Side-chain replacements in a minibinder against a Spirurina protein

The target is an RBD domain-containing protein from Spirurina, possibly a single domain of it. The binder is a helical minibinder of 92 residues.

Target sequence: MRANDLIQLQSRYPSMELDRRLEQCSTFNVEYVDEEGRIIETADKVQPLPRQKLHECLDAKLRQWGLSPEYVAFFVENSRTPLPDNCDAGYLAGHRIVVRA

Starting binder sequence: SELRREFEAFVAAVAFALERLEEAGDSPERRRAIIEGIQGMMIKFWLALGIPDPEVEEELEELRDRPEMQRFFREAARRYPEVDFSLFLRNQ

A model of the two together, with the target as the first chain:
Amino acid sequence: MRANDLIQLQSRYPSMELDRRLEQCSTFNVEYVDEEGRIIETADKVQPLPRQKLHECLDAKLRQWGLSPEYVAFFVENSRTPLPDNCDAGYLAGHRIVVRA
Amino acid sequence: SELRREFEAFVAAVAFALERLEEAGDSPERRRAIIEGIQGMMIKFWLALGIPDPEVEEELEELRDRPEMQRFFREAARRYPEVDFSLFLRNQ
């Protein structure tokens, strides 16, 4: 199977058209929040390197915030589903990411 | 409804891509490309449908959590451990 077949399948879905618009943005924003959802720290316009994993992209910021990467979870804003920390960070461009310890 | 139809089409697309992964044999470059494509498709589907609206996310979770869908994703994760299906595996 060719890689183009997977790309063509992805473009079939009408709601995935929104992803193309978001893909023009190259950065994402991050908030570290407490248990009540109050913002403790922020990092704006985080720029992932090509194919960089989410946990790699944020490792230095997590350390600056005193967080251990093994004990945090990542969420897109308003979502309750944890992101895989080894997902490609580039897919998060244009989004706000919430870190919870 | 429209979300269920989109979800079922997405699951069919994942199944199709997994068949391509099975056919790739021992080619590391082809296997990596297909795996990255599947993982990107899953992330983009979730971001496109699940995130903008909490009610849509809840409905998507209900579709994901149906026994037949959990069986599909658990079996896929067992057969293809190099693919990360965590977005679609129940972990509540």

The site includes a long target loop running through Ser79, Arg80, Thr81 and Pro84, along with Tyr91 on a helix, Val76 on a strand and residues near the amino terminus. The starting binder meets it with three helices and a loop. All structures and outcomes here are computed, not measured. Each candidate carries one or more replacements in the binder and is compared with the template, the best design so far.

Is the Leu47 to Pro candidate predicted to strengthen or weaken binding?

Result: Predicted to weaken it. Leu47, in the binder's second helix, rests against target His95, whereas the proline candidate cannot be placed reliably on the target. Proline lacks the backbone NH that helical hydrogen bonding needs, so it may distort this helix. Leu47 stays.

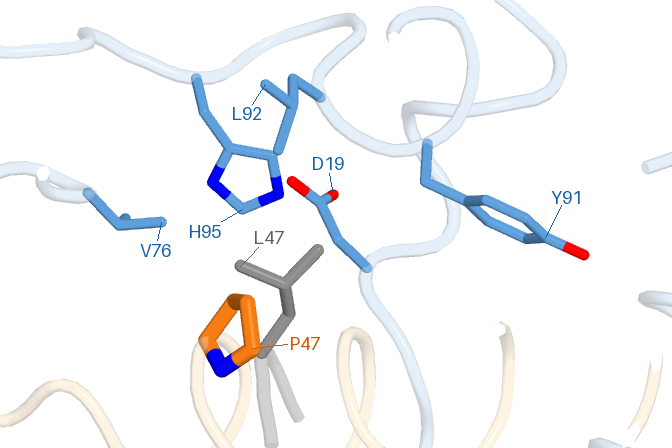
Leu47 to Pro near target Val76, Tyr91 and His95, with the old side chain gray, the new one orange and target residues blue. Each close-up shows one of several predicted models, with close polar atoms joined by dashes; the discussion ignores those that don't recur across predictions.

Is Trp46 to Phe expected to help, hurt or be neutral?

Result: It helps greatly in the prediction. Trp46, in the second helix, lies against target Thr81, while phenylalanine reaches both Thr81 and Leu83. The binder shifts, and its Ala13 and Ile51 lose touch with target Leu9 and Val76, respectively. The smaller ring probably settles more easily against the target loop. This candidate becomes the template.

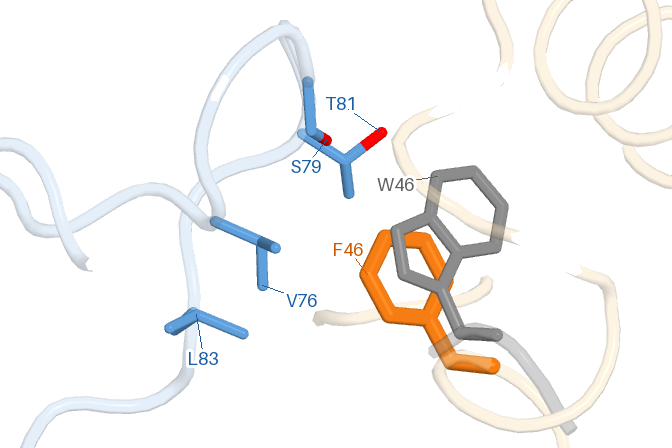
Trp46 to Phe beside target Val76, Ser79, Thr81 and Leu83.

Following Met41 to Arg and Asp84 to Tyr, how does the binder compare with the template?

Result: It is predicted to bind far worse. In the template, Met41 in the second helix has no lasting target contact, and Asp84 in the binder's loop only grazes target Pro84 and Asn86. The candidate has no dependable placement. The added charge or the bulky ring could be responsible, and neither is kept.

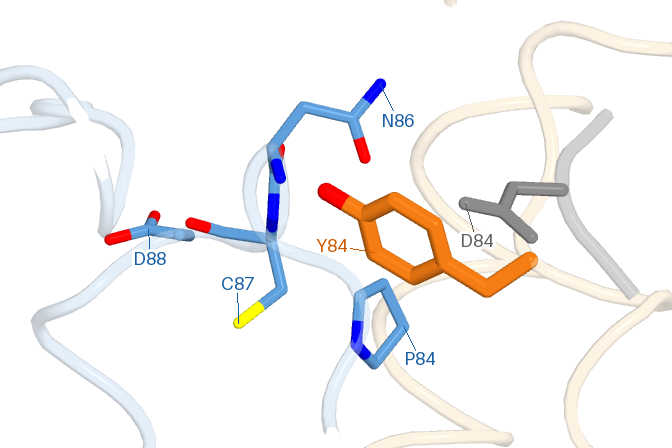
Asp84 to Tyr, laid onto the earlier design's pose, near target Pro84 and Asn86.

How do Arg32 to Gln and Glu61 to Leu change predicted affinity?

Result: They probably raise it. Glu61, in the third helix, forms a salt bridge with target Arg80, and leucine lies against that arginine instead, whose carbon stem can suit a hydrophobic neighbor. In the second helix, Arg32 has no persistent contact, while glutamine brushes target Arg51. Removing a positive charge there may also help, so the credit cannot be assigned. Both enter the template.

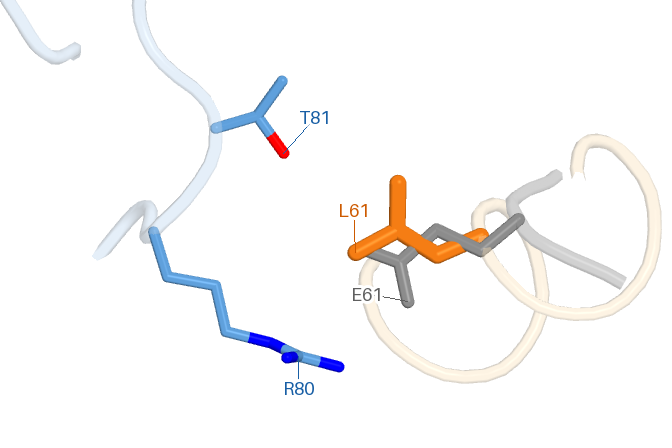
Glu61 to Leu beside target Arg80 and Thr81.

Is the Ala13 to Glu candidate predicted to strengthen or weaken binding?

Result: Neither; predicted binding stays about the same. Ala13, in the first helix, has no regular target partner. Glutamate reaches target Leu9, but binder Leu47 loses its contact with target His95, and the two changes may offset each other. The template is unchanged.

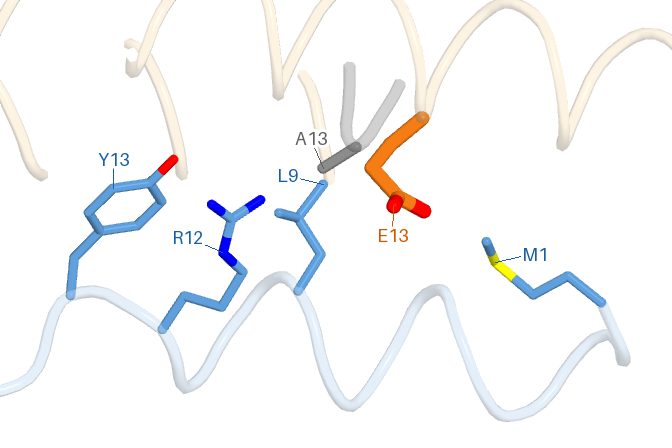
Ala13 to Glu near target Met1, Leu9, Arg12 and Tyr13.

Taken together, are Lys44 to Glu, Leu49 to Val and Asp84 to Glu expected to help, hurt or be neutral?

Result: They help, by prediction. Lys44, in the second helix, touches target Met16 and Tyr91, and glutamate keeps only Tyr91. Position 49, in the same helix, holds no contact before or after. In the binder's loop, Glu84 lies against target Pro84 and Asn86, which the shorter aspartate only skims. That extra reach is a plausible contributor, but the binder also shifts and no replacement is isolated. All three are carried forward.

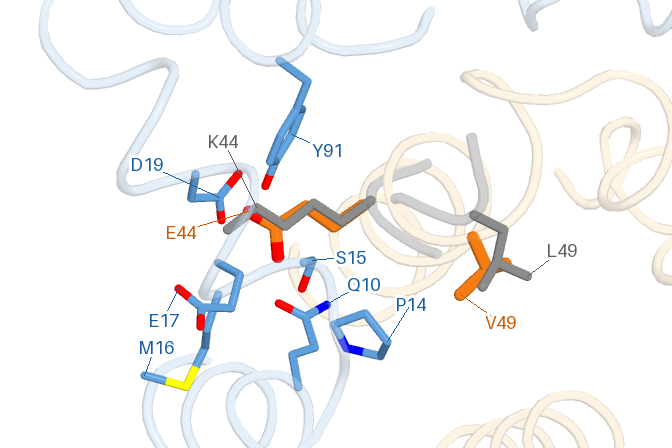
Lys44 to Glu and Leu49 to Val, with target Gln10, Met16 and Tyr91 among the residues drawn.

Following Glu84 to Pro, how does the binder compare with the template?

Result: It is expected to bind much worse. Glu84 rests on target Pro84 and Asn86, whereas the proline candidate finds no reliable position. Proline shortens the side chain's reach and restricts the backbone, and either could spoil the fit of this binder loop. Glu84 stays.

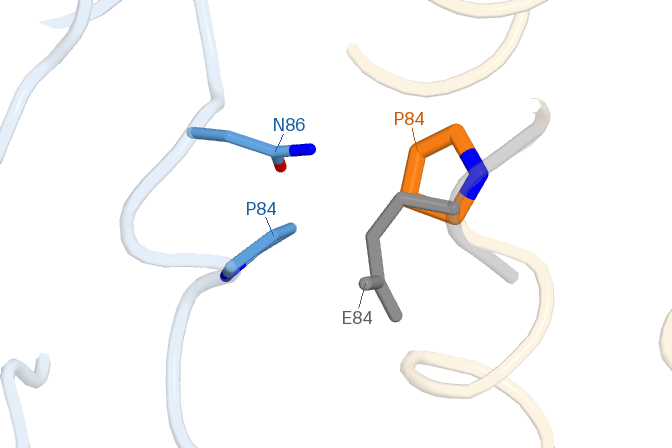
Glu84 to Pro, laid onto the earlier design's pose, beside target Pro84 and Asn86.

How does Ser86 to Met change predicted affinity?

Result: It probably lowers it sharply. Ser86, in the binder's loop, just brushes target Pro84. Methionine lies along target Pro82, Leu83 and Pro84, the binder moves, and its Met41 picks up target Tyr13. The added contacts do not explain the loss, though the larger side chain may push the binder into a poorer fit. Ser86 stays.

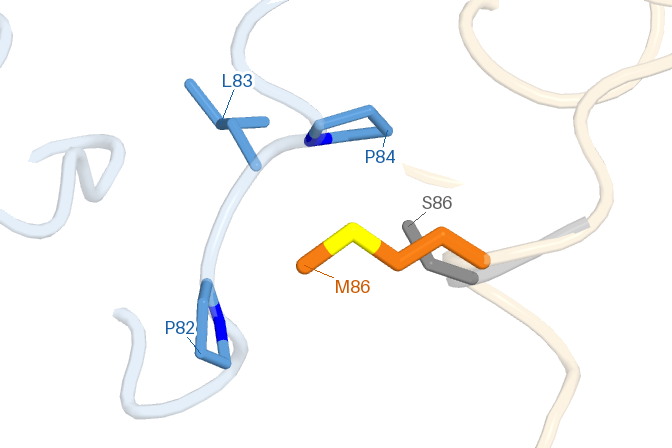
Ser86 to Met beside target Pro82, Leu83 and Pro84.

Are Phe10 to Trp and Leu47 to Tyr together predicted to strengthen or weaken binding?

Result: Predicted to weaken it greatly. Phe10, in the first helix, has no stable target contact in this template, while Leu47 sits against target Tyr91. With both enlarged, the binder's position becomes uncertain. Tyrosine may crowd the interface, or tryptophan may disturb the binder's own packing. Neither is kept.

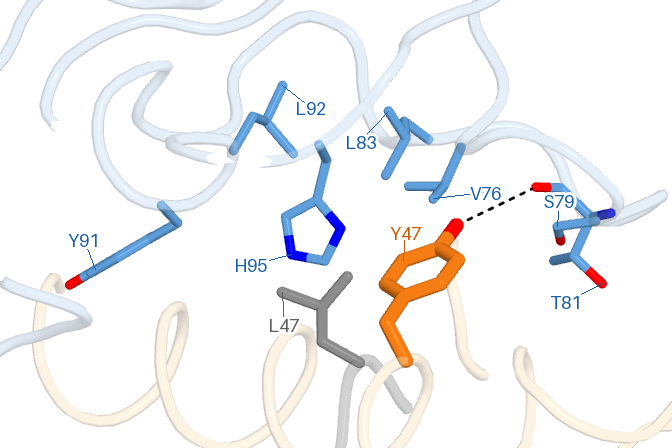
Leu47 to Tyr near target Val76, Leu83, Tyr91 and His95.

Is the combination of Met41 to Gln, Ala48 to Glu and Arg64 to Met expected to help, hurt or be neutral?

Result: It hurts badly in the prediction. In the second helix, Met41 now touches target Gln10 and Ala48 has no steady partner, while Arg64 in the third helix grazes target Thr81. None of the new side chains holds a contact, and the binder sits differently. Making the second helix more polar may be the cause, but the effects cannot be separated. The template stands.

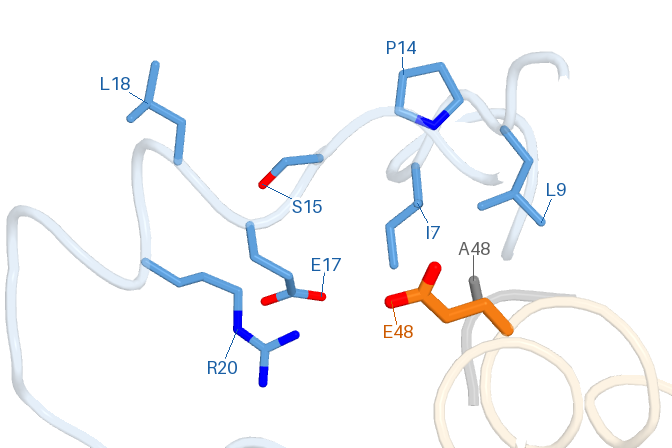
Ala48 to Glu, with target Ile7, Leu9, Glu17 and Arg20 among the residues drawn.

Following Ala17 to Gly and Glu84 to Asp, how does the binder compare with the template?

Result: It is predicted to bind worse. Aspartate only skims target Pro84 and Asn86, where glutamate makes fuller contact, and the binder shifts. This fits a preference for the longer side chain. However, glycine could also loosen the first helix, although position 17 has no lasting target contact in either form. Both are dropped.

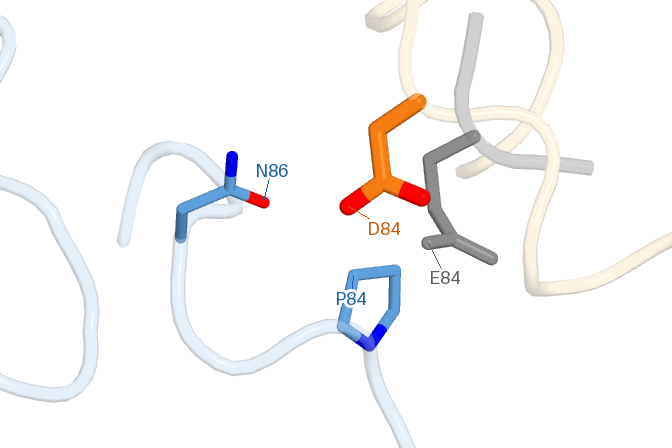
Glu84 to Asp beside target Pro84 and Asn86.

How does Ala13 to Glu change predicted affinity on the present template?

Result: It probably raises it. Neither alanine nor glutamate keeps a target contact here, so contacts do not explain the gain, though the binder does shift. The same replacement is neutral on the earlier template, which suggests that its effect depends on the rest of the design. Glu13 joins the template.

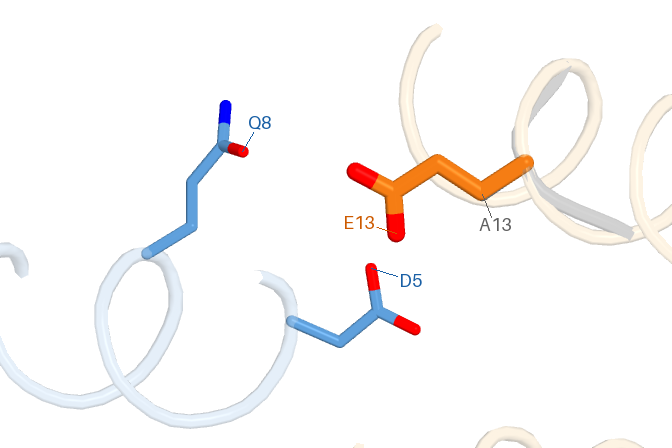
Ala13 to Glu, with the old binder laid onto the new pose, near target Asp5 and Gln8.

Are Gln32 to Arg, Glu58 to Gln and Asp65 to Asn together predicted to strengthen or weaken binding?

Result: Neither; predicted binding hardly moves. Glu58, in the third helix, trades its salt bridge with target Arg80 for a hydrogen bond from glutamine. Position 32 and the third helix's position 65 have no regular contact either way. Arginine seems tolerable at 32, at least in this combination. None is adopted.

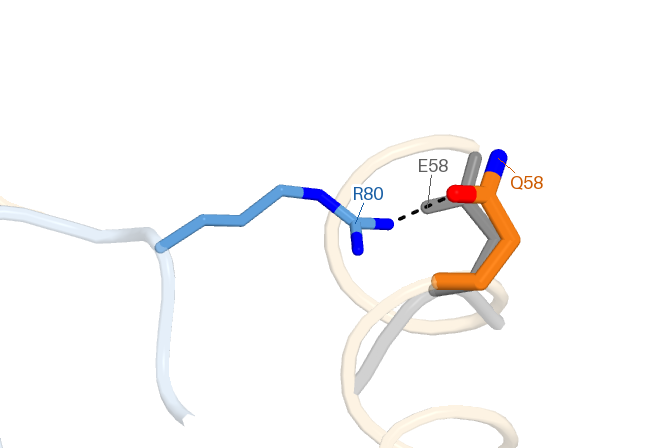
Glu58 to Gln beside target Arg80.

Is Glu57 to Ser expected to help, hurt or be neutral?

Result: It hurts greatly, by prediction. From the third helix, Glu57 lies against target Ser79 and hydrogen bonds to Ser79, Thr81 and the backbone of Arg80 and Thr81. Serine keeps none of this, and the binder shifts. It is probably too short to reach a loop whose hydroxyl and backbone NH groups suit a carboxylate. Glu57 stays.

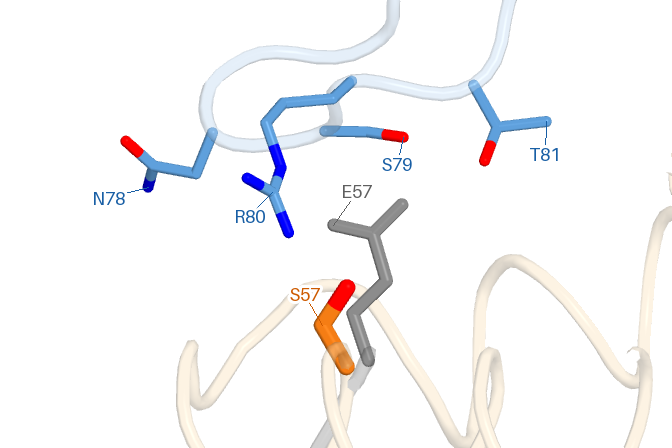
Glu57 to Ser beside target Asn78, Ser79, Arg80 and Thr81.

Following Ile38 to Leu and Glu58 to Gln, how does the binder compare with the template?

Result: It is predicted to bind comparably. Position 38, in the second helix, has no sustained target contact with either hydrophobic side chain. Gln58 again substitutes a hydrogen bond for the salt bridge to target Arg80, which may be an even exchange. The template is retained.

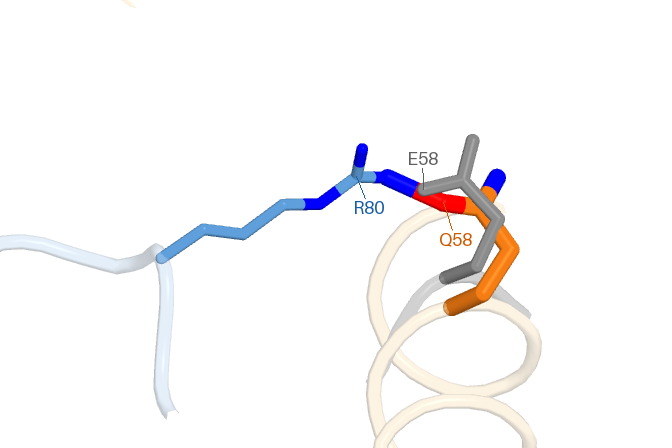
Glu58 to Gln next to target Arg80.

How do Glu58 to Gln and Asp65 to Asn change predicted affinity?

Result: They probably leave it unchanged. In place of the salt bridge, Gln58 both hydrogen bonds to target Arg80 and lies against it. Position 65 still has no steady partner. These two negative charges appear dispensable, but removing them brings no gain, and the template stands.

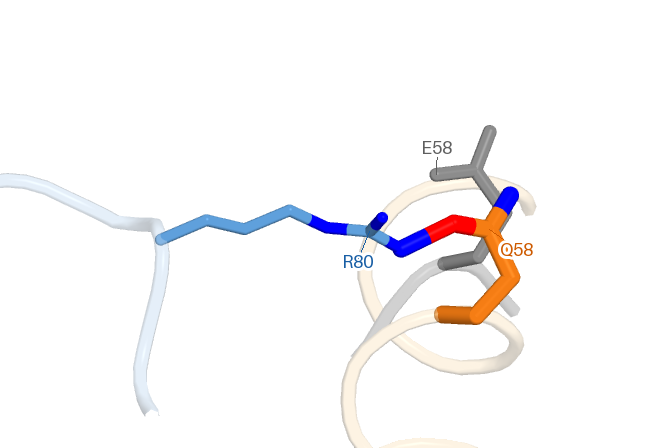
Glu58 to Gln, shown with target Arg80.

Is Glu58 to Gln alone predicted to strengthen or weaken binding?

Result: Neither; predicted binding is about the same. The salt bridge to target Arg80 becomes a hydrogen bond once more. With the replacement isolated, a neutral amide appears to serve about as well as the charge. Glu58 remains.

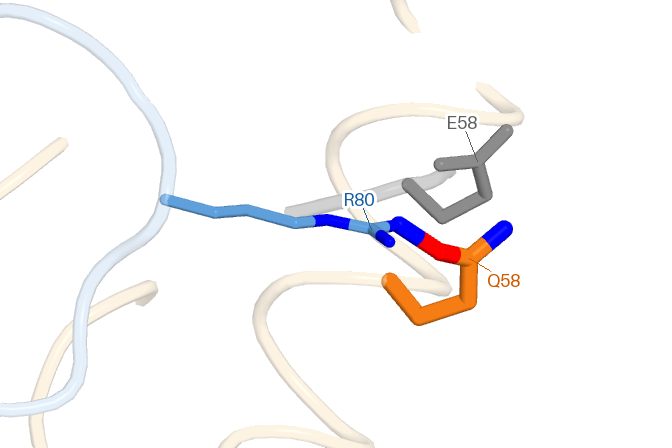
Glu58 to Gln near target Arg80.

Are Ala48 to Phe and Glu57 to Gln together expected to help, hurt or be neutral?

Result: They hurt severely in the prediction. Ala48 has no consistent target contact, while Glu57 makes its hydrogen bonds to the target loop. The candidate cannot be placed with confidence. Glutamine keeps the length but exchanges an acceptor oxygen for a donor group, which may break that network. The bulky ring at 48 could also be responsible. Neither is kept.

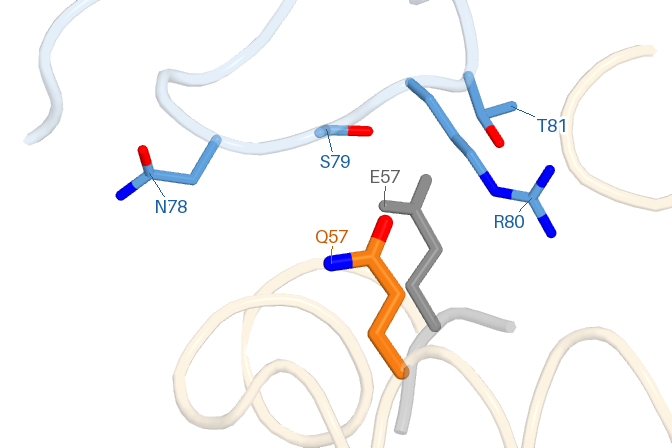
Glu57 to Gln beside target Asn78, Ser79, Arg80 and Thr81.

Following Ile38 to Leu alone, how does the binder compare with the template?

Result: It is expected to bind comparably. The binder shifts, but neither side chain holds a target contact, and their similar size and hydrophobicity may make them interchangeable here. Ile38 remains.

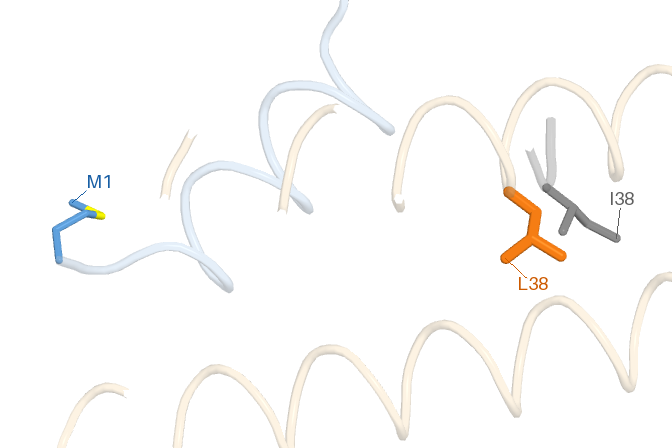
Ile38 to Leu near target Met1.

The best design overall carries Ala13 to Glu, Arg32 to Gln, Lys44 to Glu, Trp46 to Phe, Leu49 to Val, Glu61 to Leu and Asp84 to Glu. It is predicted to bind far better than the starting binder, with a confidently modelled interface.

Final binder sequence: SELRREFEAFVAEVAFALERLEEAGDSPERRQAIIEGIQGMMIEFFLAVGIPDPEVEEELLELRDRPEMQRFFREAARRYPEVEFSLFLRNQ

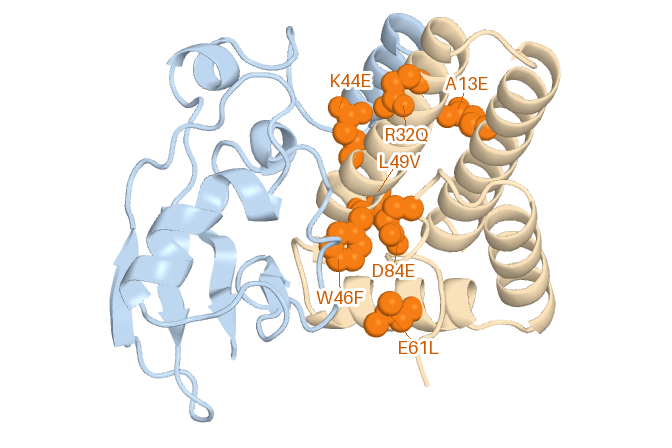
The whole final complex, with the target pale blue, the binder pale orange and side chains that differ from the start as orange spheres.

The predictions favor a binder that grips the target loop from Ser79 to Asn86. The clearest preferences are glutamate at binder position 57, hydrogen bonding to target Ser79, Arg80 and Thr81, and phenylalanine over tryptophan at 46, against target Thr81 and Leu83. Target Arg80 accepts glutamate or glutamine at binder position 58 and leucine at 61, so a salt bridge seems optional. In the binder's loop, the favored arrangement is Glu84 against target Pro84 and Asn86, a small serine at 86, and Leu87 on target Pro84.

The second helix supplies more of the modelled interface. Binder Ile43, Glu44 and Leu47 gather around target Tyr91, with Glu44 also reaching target Leu6 and Leu47 reaching target His95. Binder Met41 meets target Met1, binder Ile51 covers target Val76, and binder Glu36 pairs with target Arg51, although positions 36, 43, 51 and 87 are untested. Glu13 is favored in the later template without a contact to explain it.

The predictions argue against proline at binder positions 47 or 84, serine at 57 and methionine at 86. Larger aromatic residues at 10, 47, 48 or 84, polar residues at 41 or 48, glutamine at 57, and glycine at 17 paired with aspartate at 84 also fare poorly, but only in combinations that leave the cause uncertain.